The target is a DUF4296 domain-containing protein from Ignavibacteria, and the binder is a nanobody. Every structure and every verdict on binding here was computed, and no experiment stands behind any of them.

Target, numbered sequentially: MKPVKKDSKIILCSLILLFFSLSCNKNKLSEDVAVKVYVEKIVVEEKYATQPDSIVFYKSKIFSKYNTSEEALKLFMYDLGFKSEFWNNFFKKADEYLIQLKKDRVID
Starting nanobody, numbered the same way: QVKLEESGGGLVQAGGSLRLSCAASGRTSSIDAMGWFRQTPGKERELVAAISLGDGETHYADSVKGRFTISRDNAKSTVYLQMNSLKPEDTAVYYCAALDLEPIHIYWGPGTQVTVSS

Here is the predicted structure of the unmutated complex.
Amino acid sequence: MKPVKKDSKIILCSLILLFFSLSCNKNKLSEDVAVKVYVEKIVVEEKYATQPDSIVFYKSKIFSKYNTSEEALKLFMYDLGFKSEFWNNFFKKADEYLIQLKKDRVID
Amino acid sequence: QVKLEESGGGLVQAGGSLRLSCAASGRTSSIDAMGWFRQTPGKERELVAAISLGDGETHYADSVKGRFTISRDNAKSTVYLQMNSLKPEDTAVYYCAALDLEPIHIYWGPGTQVTVSS
């Protein structure tokens, strides 16, 4: 417990907590973005199943397109972990997006 | 690759019980969670129950709480769904799912039919 509200040790602890909080917020994916990233990633992995260099290349394009990372998607999936009915919405949106991609002839 | 196979489905009278099993095989070391979803024709798939393979924490849909129990074997390669006090509205195809984090992928079993007669 800090004995003085404005002493330098209290300020340093507060800055560390603030930095951690800001880092967490910057790394979180929205559900809508996570759905698109996941669906497009699965499509690439299926399309190029026998071409691992192509999978790496096209997955990097997906992550750049959405200004995100594989690590951010992993954290999103870990936080869900089948722990909530939120998964029902995720899969519904994923199915709808896949149908839309086929309808727009973005994928076969 | 991870392969999931469900078993234990069938026809049962209302008030009865069934136990579903889901065996995971293949590269299972990075599976973080497993669970059960169900689907009726023309409706969307819904989560029924899930278990963390790390800490064993469980989660249940409100419609099954107190009636269904998810559990796992010691090797964490098989999960079970004990379904008690079954109702006609529990009739569905039940799917096992596994969340793999390395690589990030959701695997699904082919499904097993559960039919609860009134």
């Amino acid at each position: 417990m800090k004995p003085v509200k404005k002493d330098s040790k209290i300020i340093l602890c507060s800055l560390i907590l603030l930095f951690f909080s800001l880092s967490c917020n910057k790394n979180k994916l929205s559900e809508d973005v996570a759905v698109k990233v996941y669906v497009e990633k699965i499509v690439v992995e299926e399309k190029y199943a026998t071409q691992p260099d192509s999978i790496v290349f096209y997955k990097s394009k997906i992550f750049s397109k959405y200004n995100t990372s594989e690590e951010a998607l992993k954290l999103f999936m870990y936080d869900l972990g089948f722990k909530s009915e939120f998964w029902n919405n995720f899969f519904k949106k994923a199915d709808e997006y896949l149908i839309q991609l086929k309808k727009d002839r973005v994928i076969d | 690759q991870v392969k999931l196979e469900e078993s234990g489905g069938g026809l049962v009278q209302a008030g009865g019980s069934l136990r579903l099993s889901c065996a995971a095989s293949g590269r299972t070391s990075s599976i973080d969670a497993m669970g059960w979803f169900r689907q009726t024709p023309g409706k969307e798939r819904e989560l029924v129950a899930a278990i963390s393979l790390g800490d064993g924490e469980t989660h249940y849909a409100d419609s099954v709480k107190g009636r269904f129990t998810i559990s796992r074997d010691n090797a964490k390669s098989t999960v079970y769904l004990q379904m008690n006090s079954l109702k006609p509205e529990d009739t569905a195809v039940y799917y096992c799912a596994a969340l793999d984090l390395e690589p990030i992928h959701i695997y699904w079993g082919p499904g097993t039919q559960v039919t609860v007669s009134s």

The first mutant carried Ala33→Thr/Pro103→His/Ile104→Thr/Ile106→Val. Ala33, in CDR1, had rested on the target's Phe82. The other three sit in CDR3: Pro103 had no steady contact, Ile104 lay against the target's Leu73, Lys74 and Met77, and Ile106 against its Tyr38, Trp87 and Phe91. The mutant was a better predicted binder and became the working design. Thr104 kept its predecessor's contacts, including a backbone hydrogen bond to the target's Lys41, and its side chain added hydrogen bonds to Lys41 and Glu70. The backbone of His103 also bonded to Lys41, while Thr33 lost steady contact. A polar side chain probably suits the space beside Lys41 and Glu70, but four substitutions arrived together and none can claim the gain.

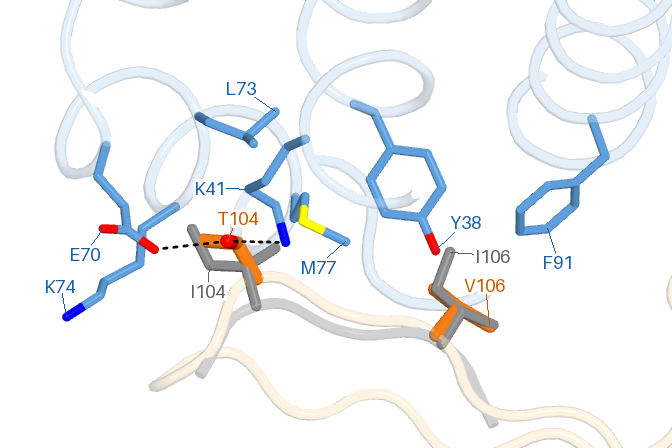
Ile104→Thr and Ile106→Val near the target's Tyr38, Lys41, Glu70, Leu73, Lys74, Met77 and Phe91, with the old side chains gray, the new ones orange and the target's residues blue. Each close-up shows one of several predicted models, with close polar atoms joined by dashes; the text goes by what most predictions agree on, which may be fewer bonds.

Next came Ser29→Phe alone, in CDR1, at a position with no steady target contact. The mutant came out ahead in the prediction and was carried forward. Phe29 did not touch the target either. Contacts shifted elsewhere: the binder's Glu57 formed a salt bridge with the target's Lys83, and the side chain of His59 bonded to that lysine's backbone. How a residue away from the interface brought this about is not clear from the contacts.

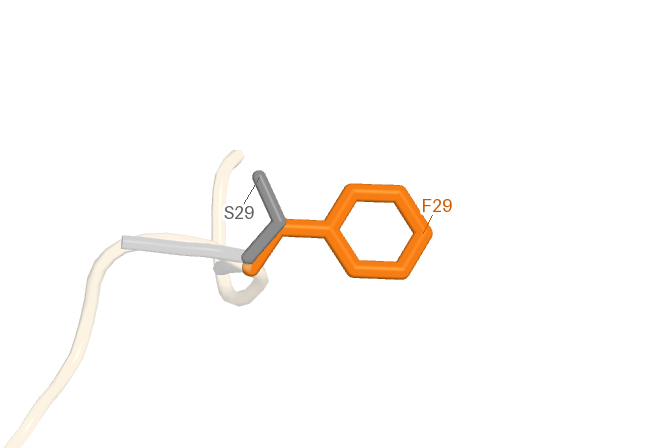
Ser29→Phe in CDR1, with no target residue close enough to be drawn.

Glu57→Asn/His59→Tyr/Leu101→Tyr/Thr104→Phe followed. The first two replaced the CDR2 residues that were holding Lys83. In CDR3, Leu101 had lain on the target's Met77 and Tyr78, and Thr104 had its bonds to Lys41 and Glu70. This mutant was expected to be a far weaker binder, and the working design stood. No trustworthy pose was predicted, so there are no new contacts to read. Phe104 could not have replaced the threonine's side-chain hydrogen bonds, which may be part of the trouble.

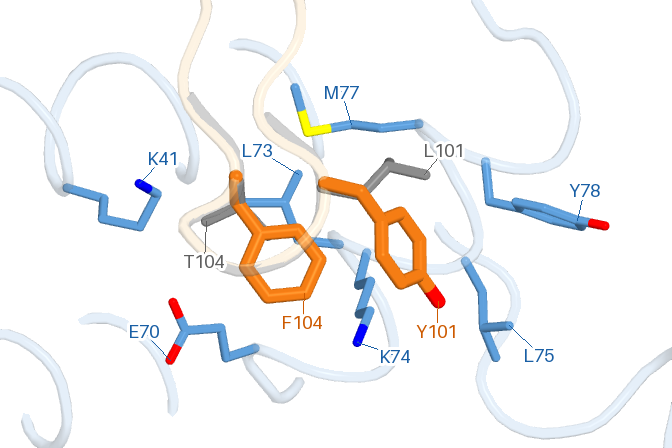
Thr104→Phe and Leu101→Tyr laid onto the earlier pose, near the target's Lys41, Glu70, Leu73, Lys74, Leu75, Met77 and Tyr78.

Leu99→Val/Thr104→Tyr changed two CDR3 positions. Leu99 had been against the target's Met77, Gly81 and Phe82, and Thr104 was bonded as before. The pair was predicted to bind much more weakly and was dropped, again without a reliable pose. Tyrosine is far larger than threonine, so crowding at 104 is a plausible cause, though the smaller Val99 may have contributed.

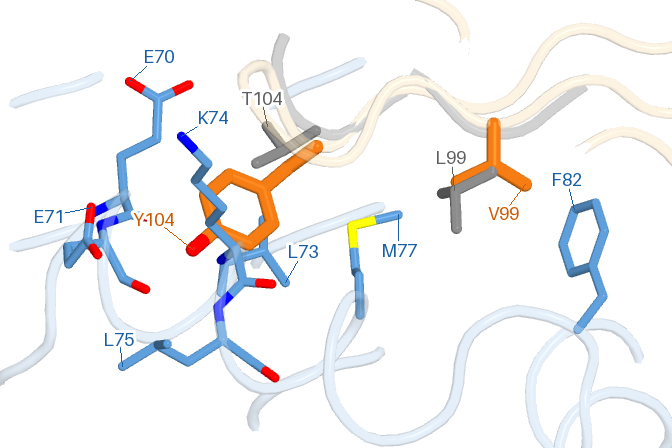
Thr104→Tyr and Leu99→Val laid onto the earlier pose, near the target's Glu70, Glu71, Leu73, Lys74, Leu75, Met77 and Phe82.

Gly35→Phe/His105→Arg came next. Gly35, in CDR1, had only grazed the target's Phe82, and His105, in CDR3, had rested on its Ile42. The mutant was a better predicted binder and became the new working design. Phe35 now lay against the target's Trp87. Arg105 kept Ile42 and formed salt bridges with Glu45 and Glu46. The binder's framework Arg45 also paired with the target's Asp95, and Glu57 exchanged Lys83 for contact with Phe82. An aromatic partner for Trp87 and a positive charge facing two acids both make chemical sense, but this mutant alone could not divide the credit.

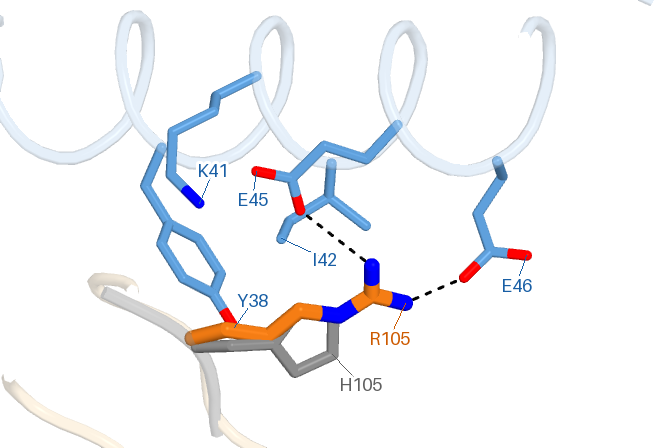
His105→Arg near the target's Tyr38, Lys41, Ile42, Glu45 and Glu46.

In Ser52→Tyr/Glu57→Phe/His59→Met/Thr104→Arg, three substitutions fell in CDR2, where Ser52 had only brushed the target's Phe82, Glu57 had rested on it, and His59 had both packed there and bonded to its backbone. Thr104 kept its bonds to Lys41 and Glu70. The result fell far behind in the prediction and was set aside, with no dependable pose. Arg104 would have brought positive charge close to the target's Lys41 and Lys74, a likely handicap, but the four changes cannot be separated.

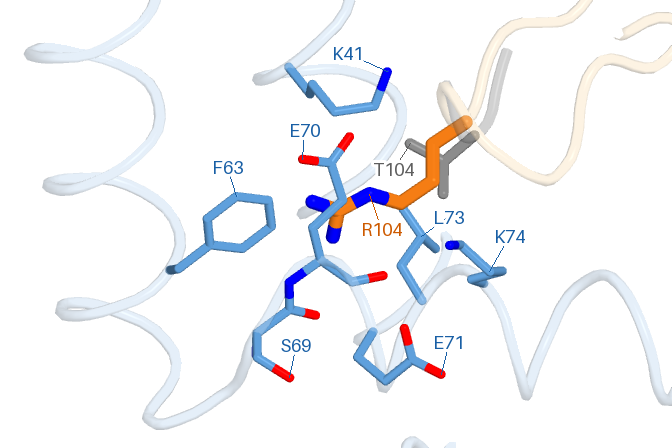
Thr104→Arg laid onto the earlier pose, near the target's Lys41, Phe63, Ser69, Glu70, Glu71, Leu73 and Lys74.

Arg105→Asp was tested by itself, replacing the side chain that paired with the target's Glu45 and Glu46. It was a poorer predicted binder, and the working design was kept. Asp105 found a salt bridge with the target's Lys41 but lost Ile42 and sat near Glu45. Repulsion between the two acids probably outweighed the new pairing.

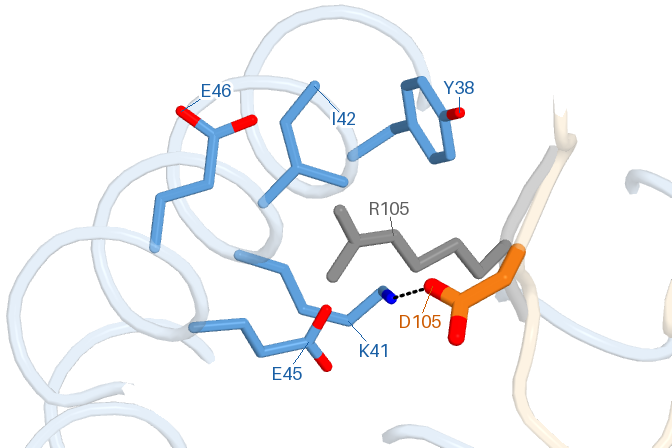
Arg105→Asp near the target's Tyr38, Lys41, Ile42, Glu45 and Glu46.

Phe35→Val, also single, removed the aromatic ring lying against the target's Trp87. The mutant was predicted to bind far more weakly and was not kept. Val35 made no steady contact. The binder's Phe37 also lost the target's Phe91, and Thr104 lost its bond to Glu70. Valine is probably too small to reach Trp87 from this position.

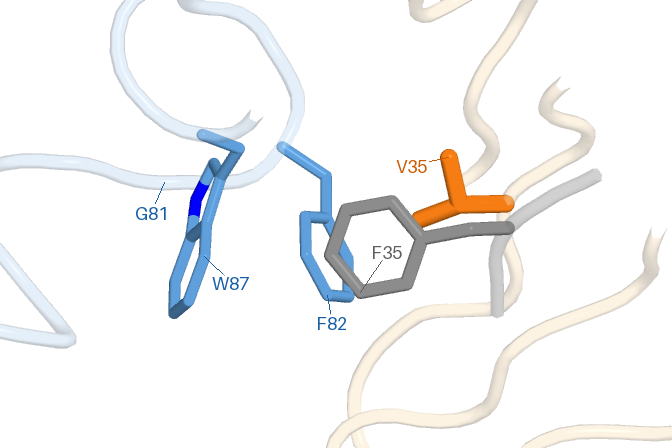
Phe35→Val near the target's Gly81, Phe82 and Trp87.

Thr33→Asn/His59→Thr/Leu99→Ile/Leu101→Pro changed four contact residues. Thr33 and His59 met the target's Phe82, Leu99 met Trp87, and Leu101 met Lys74, Met77 and Tyr78. Far weaker binding was expected, and the working design remained. No pose could be trusted. Proline restricts the backbone and may have disturbed the CDR3 loop, but that is only one of four possible causes.

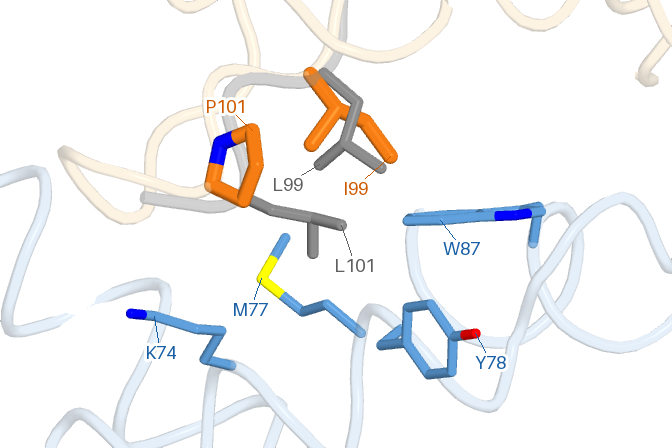
Leu101→Pro and Leu99→Ile laid onto the earlier pose, near the target's Lys74, Met77, Tyr78 and Trp87.

Phe35→Ala/Ile51→Val/Glu57→Asp/Leu99→Met altered two residues on the target's Trp87, Phe35 and Leu99, and two near its Phe82, where Glu57 had rested and Ile51 had only skimmed the surface. The mutant was a much poorer predicted binder and was discarded. Met99 still met Trp87, but Ala35 made no steady contact and Asp57 only a glancing one. The loss of the large ring at 35 is the likeliest contributor, in line with Val35.

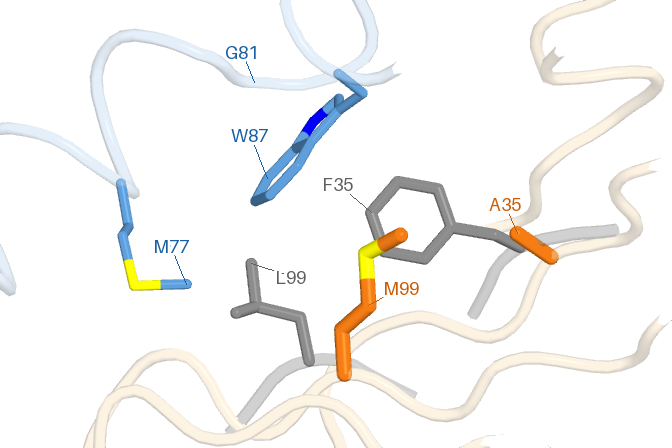
Leu99→Met and Phe35→Ala near the target's Met77, Gly81 and Trp87.

Thr33→Gln/Leu101→Asp/Thr104→Ile/Arg105→Asp replaced the residue on the target's Phe82, the leucine on Lys74, Met77 and Tyr78, the threonine bonded to Lys41 and Glu70, and the arginine paired with Glu45 and Glu46. The prediction put it far behind, so nothing carried over, and its pose was unreliable. Asp105 had already been unfavorable alone and probably hurt here too.

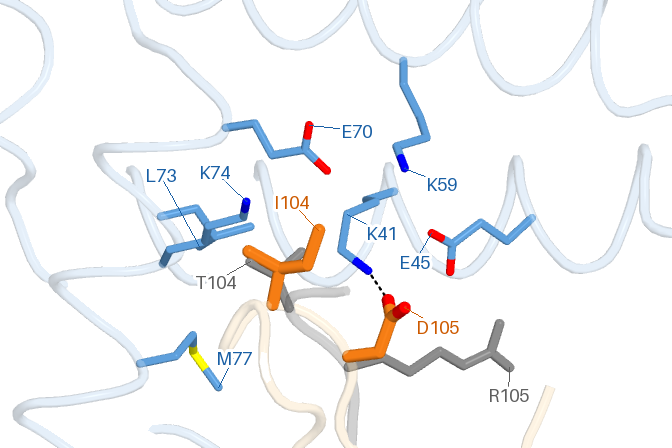
Thr104→Ile and Arg105→Asp near the target's Lys41, Glu45, Lys59, Glu70, Leu73, Lys74 and Met77.

Leu99→Phe, a single substitution, enlarged the side chain lying on the target's Trp87. Predicted binding was about level, and the working design was retained. Phe99 moved to the target's Met77. The binder's Val106 picked up Trp87, while Thr104 lost its side-chain bond to Lys41. These gains and losses may roughly cancel.

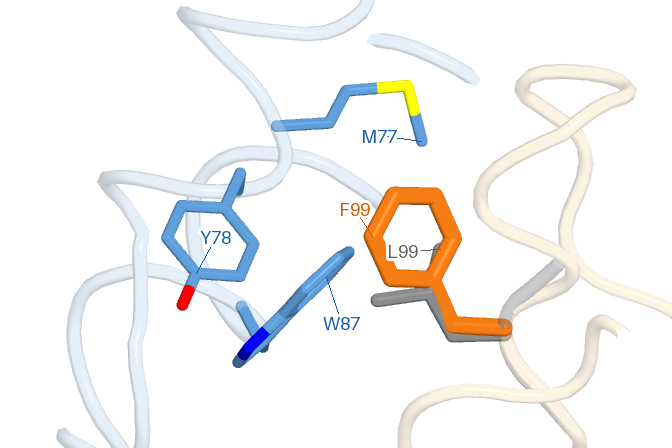
Leu99→Phe near the target's Met77, Tyr78 and Trp87.

Glu102→Ser, again single, removed a CDR3 acid that only skirted the target's Lys74. The prediction hardly moved, and the substitution was not adopted. Ser102 touched Lys74 just as lightly, so the acid's charge was probably contributing little.

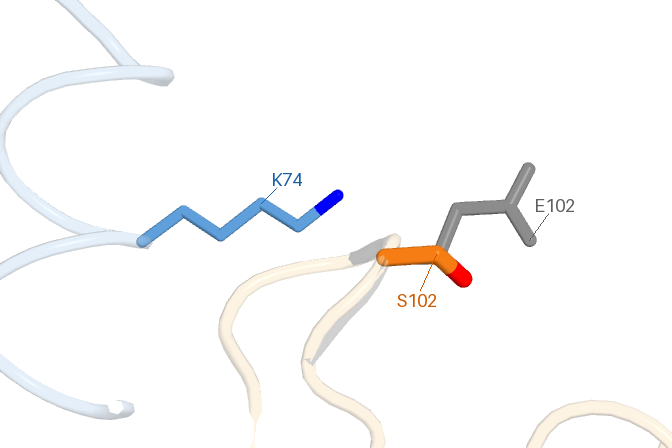
Glu102→Ser near the target's Lys74.

Ser52→Asp/Leu99→Ser paired a CDR2 residue skimming the target's Phe82 with the CDR3 leucine on Trp87. The mutant was expected to be a far weaker binder and was rejected. Asp52 settled against Phe82, while Ser99 had no steady contact. Serine offers little greasy surface to Trp87, which probably mattered, although Asp52 cannot be cleared.

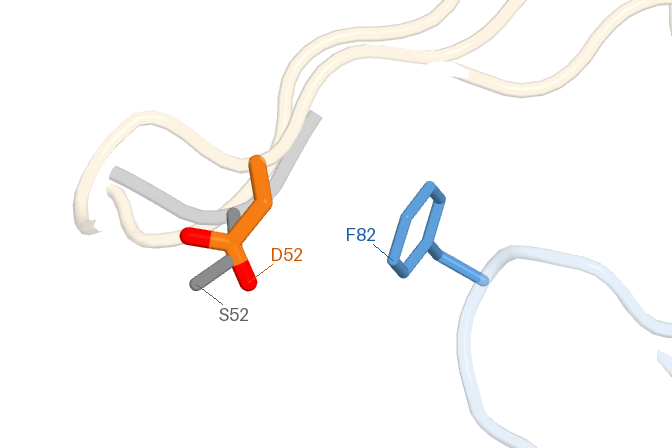
Ser52→Asp near the target's Phe82.

Arg105→Met kept a long side chain at 105 but removed the charge that paired with the target's Glu45 and Glu46. It came out behind in the prediction, and Arg105 stayed. Met105 still covered Ile42 but had no salt bridge, which suggests that the positive charge itself was useful.

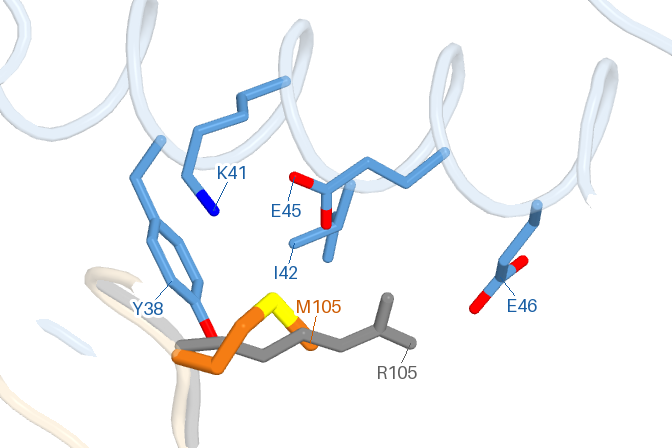
Arg105→Met near the target's Tyr38, Lys41, Ile42, Glu45 and Glu46.

Thr33→Asp/Ser52→Asp/Thr104→Ile/Val106→Ile put two acids near the target's Phe82 and restored both starting isoleucines. Thr104 had held Lys41 and Glu70, and Val106 had touched Phe91 while its backbone bonded to Tyr38. Binding was predicted to be far weaker, and the working design stood. Ile104 kept the backbone bond to Lys41 but no side-chain hydrogen bonds, and Ile106 gained Met77 and Trp87. The lost polar bonds and the acids beside Phe82 are both plausible causes.

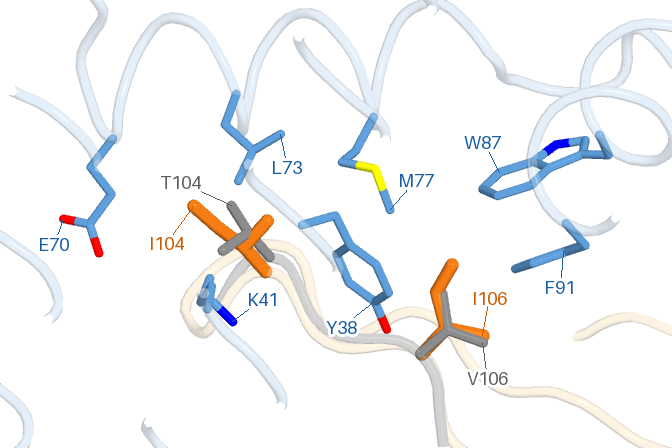
Thr104→Ile and Val106→Ile near the target's Tyr38, Lys41, Glu70, Leu73, Met77, Trp87 and Phe91.

Phe35→Leu/Ser52→Leu/Arg105→Ile/Val106→Thr touched the contacts with the target's Trp87, Phe82, Glu45 and Glu46, and Phe91 respectively. It was a far poorer predicted binder, was not retained, and had no trustworthy pose. Ile105 could not form salt bridges, a probable part of the loss.

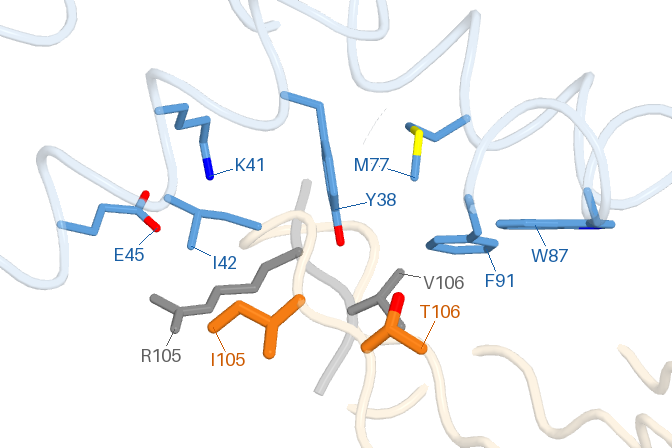
Arg105→Ile and Val106→Thr near the target's Tyr38, Lys41, Ile42, Glu45, Met77, Trp87 and Phe91.

Phe35→Tyr/Ser52→Phe/Thr104→Val/Arg105→Ser changed the residues at the target's Trp87, at Phe82, at Lys41 and Glu70, and at Glu45 and Glu46. The prediction again fell a long way, with no reliable pose, and the working design was unchanged. Val104 could not supply threonine's side-chain hydrogen bonds, nor Ser105 the arginine's charge.

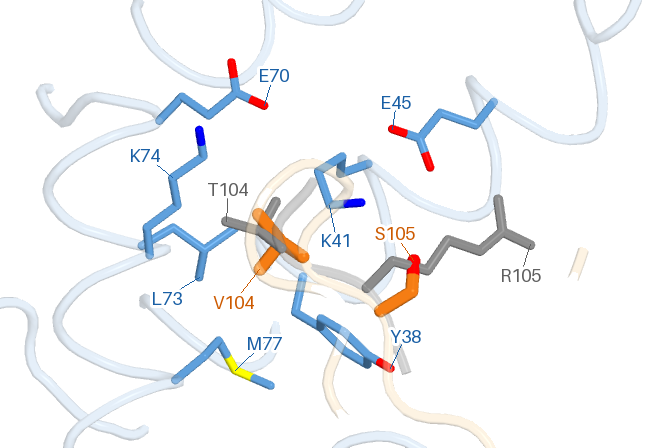
Thr104→Val and Arg105→Ser near the target's Tyr38, Lys41, Glu45, Glu70, Leu73, Lys74 and Met77.

The overall best was therefore the mutant that introduced Phe35 and Arg105 on top of the earlier gains. It was a far better predicted binder than the starting nanobody.

Final nanobody: QVKLEESGGGLVQAGGSLRLSCAASGRTFSIDTMFWFRQTPGKERELVAAISLGDGETHYADSVKGRFTISRDNAKSTVYLQMNSLKPEDTAVYYCAALDLEHTRVYWGPGTQVTVSS

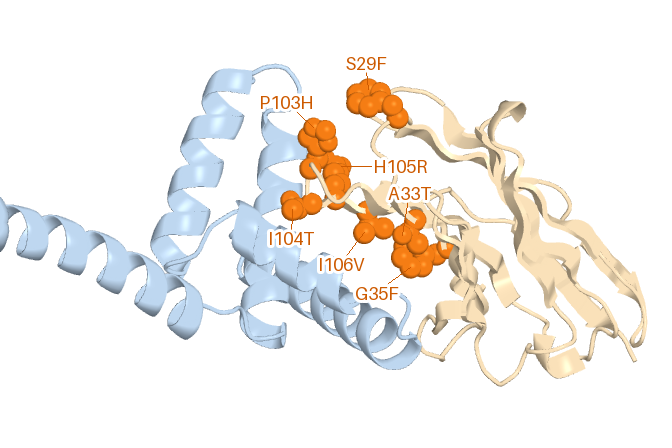
The whole final complex, target pale blue and binder pale orange, with the side chains that differ from the start shown as orange spheres.

For this target, the predictions favored a binder with a large aromatic at 35 to meet the target's Trp87. Phenylalanine served, valine alone cost a great deal, and alanine, leucine and tyrosine appeared only in failed groups. Position 105 wanted a positive charge facing Glu45 and Glu46, since aspartate and methionine each lost ground alone. Position 104 favored threonine, small and able to hydrogen bond with Lys41 and Glu70. Phenylalanine, tyrosine, arginine, isoleucine and valine all failed there, but always in company.

At 99, leucine or phenylalanine was acceptable, and serine looked risky. At 101, leucine covered Lys74, Met77 and Tyr78, and its replacements were never tested singly. Position 106 held a backbone bond to Tyr38 with either valine or isoleucine. Glu102 appeared free to change, and Phe29 helped without touching the target. Around Phe82, every change to Ser52 or His59 sat in a failed group, so caution there is sensible but unproven. The framework residues Phe37 and Trp108 on Phe91, Leu47 on Ser84, and Arg45 with Asp95 were never varied and are best left alone. Above all, the predictions advise against acids facing Glu45 and Glu46, and against shrinking the ring at 35.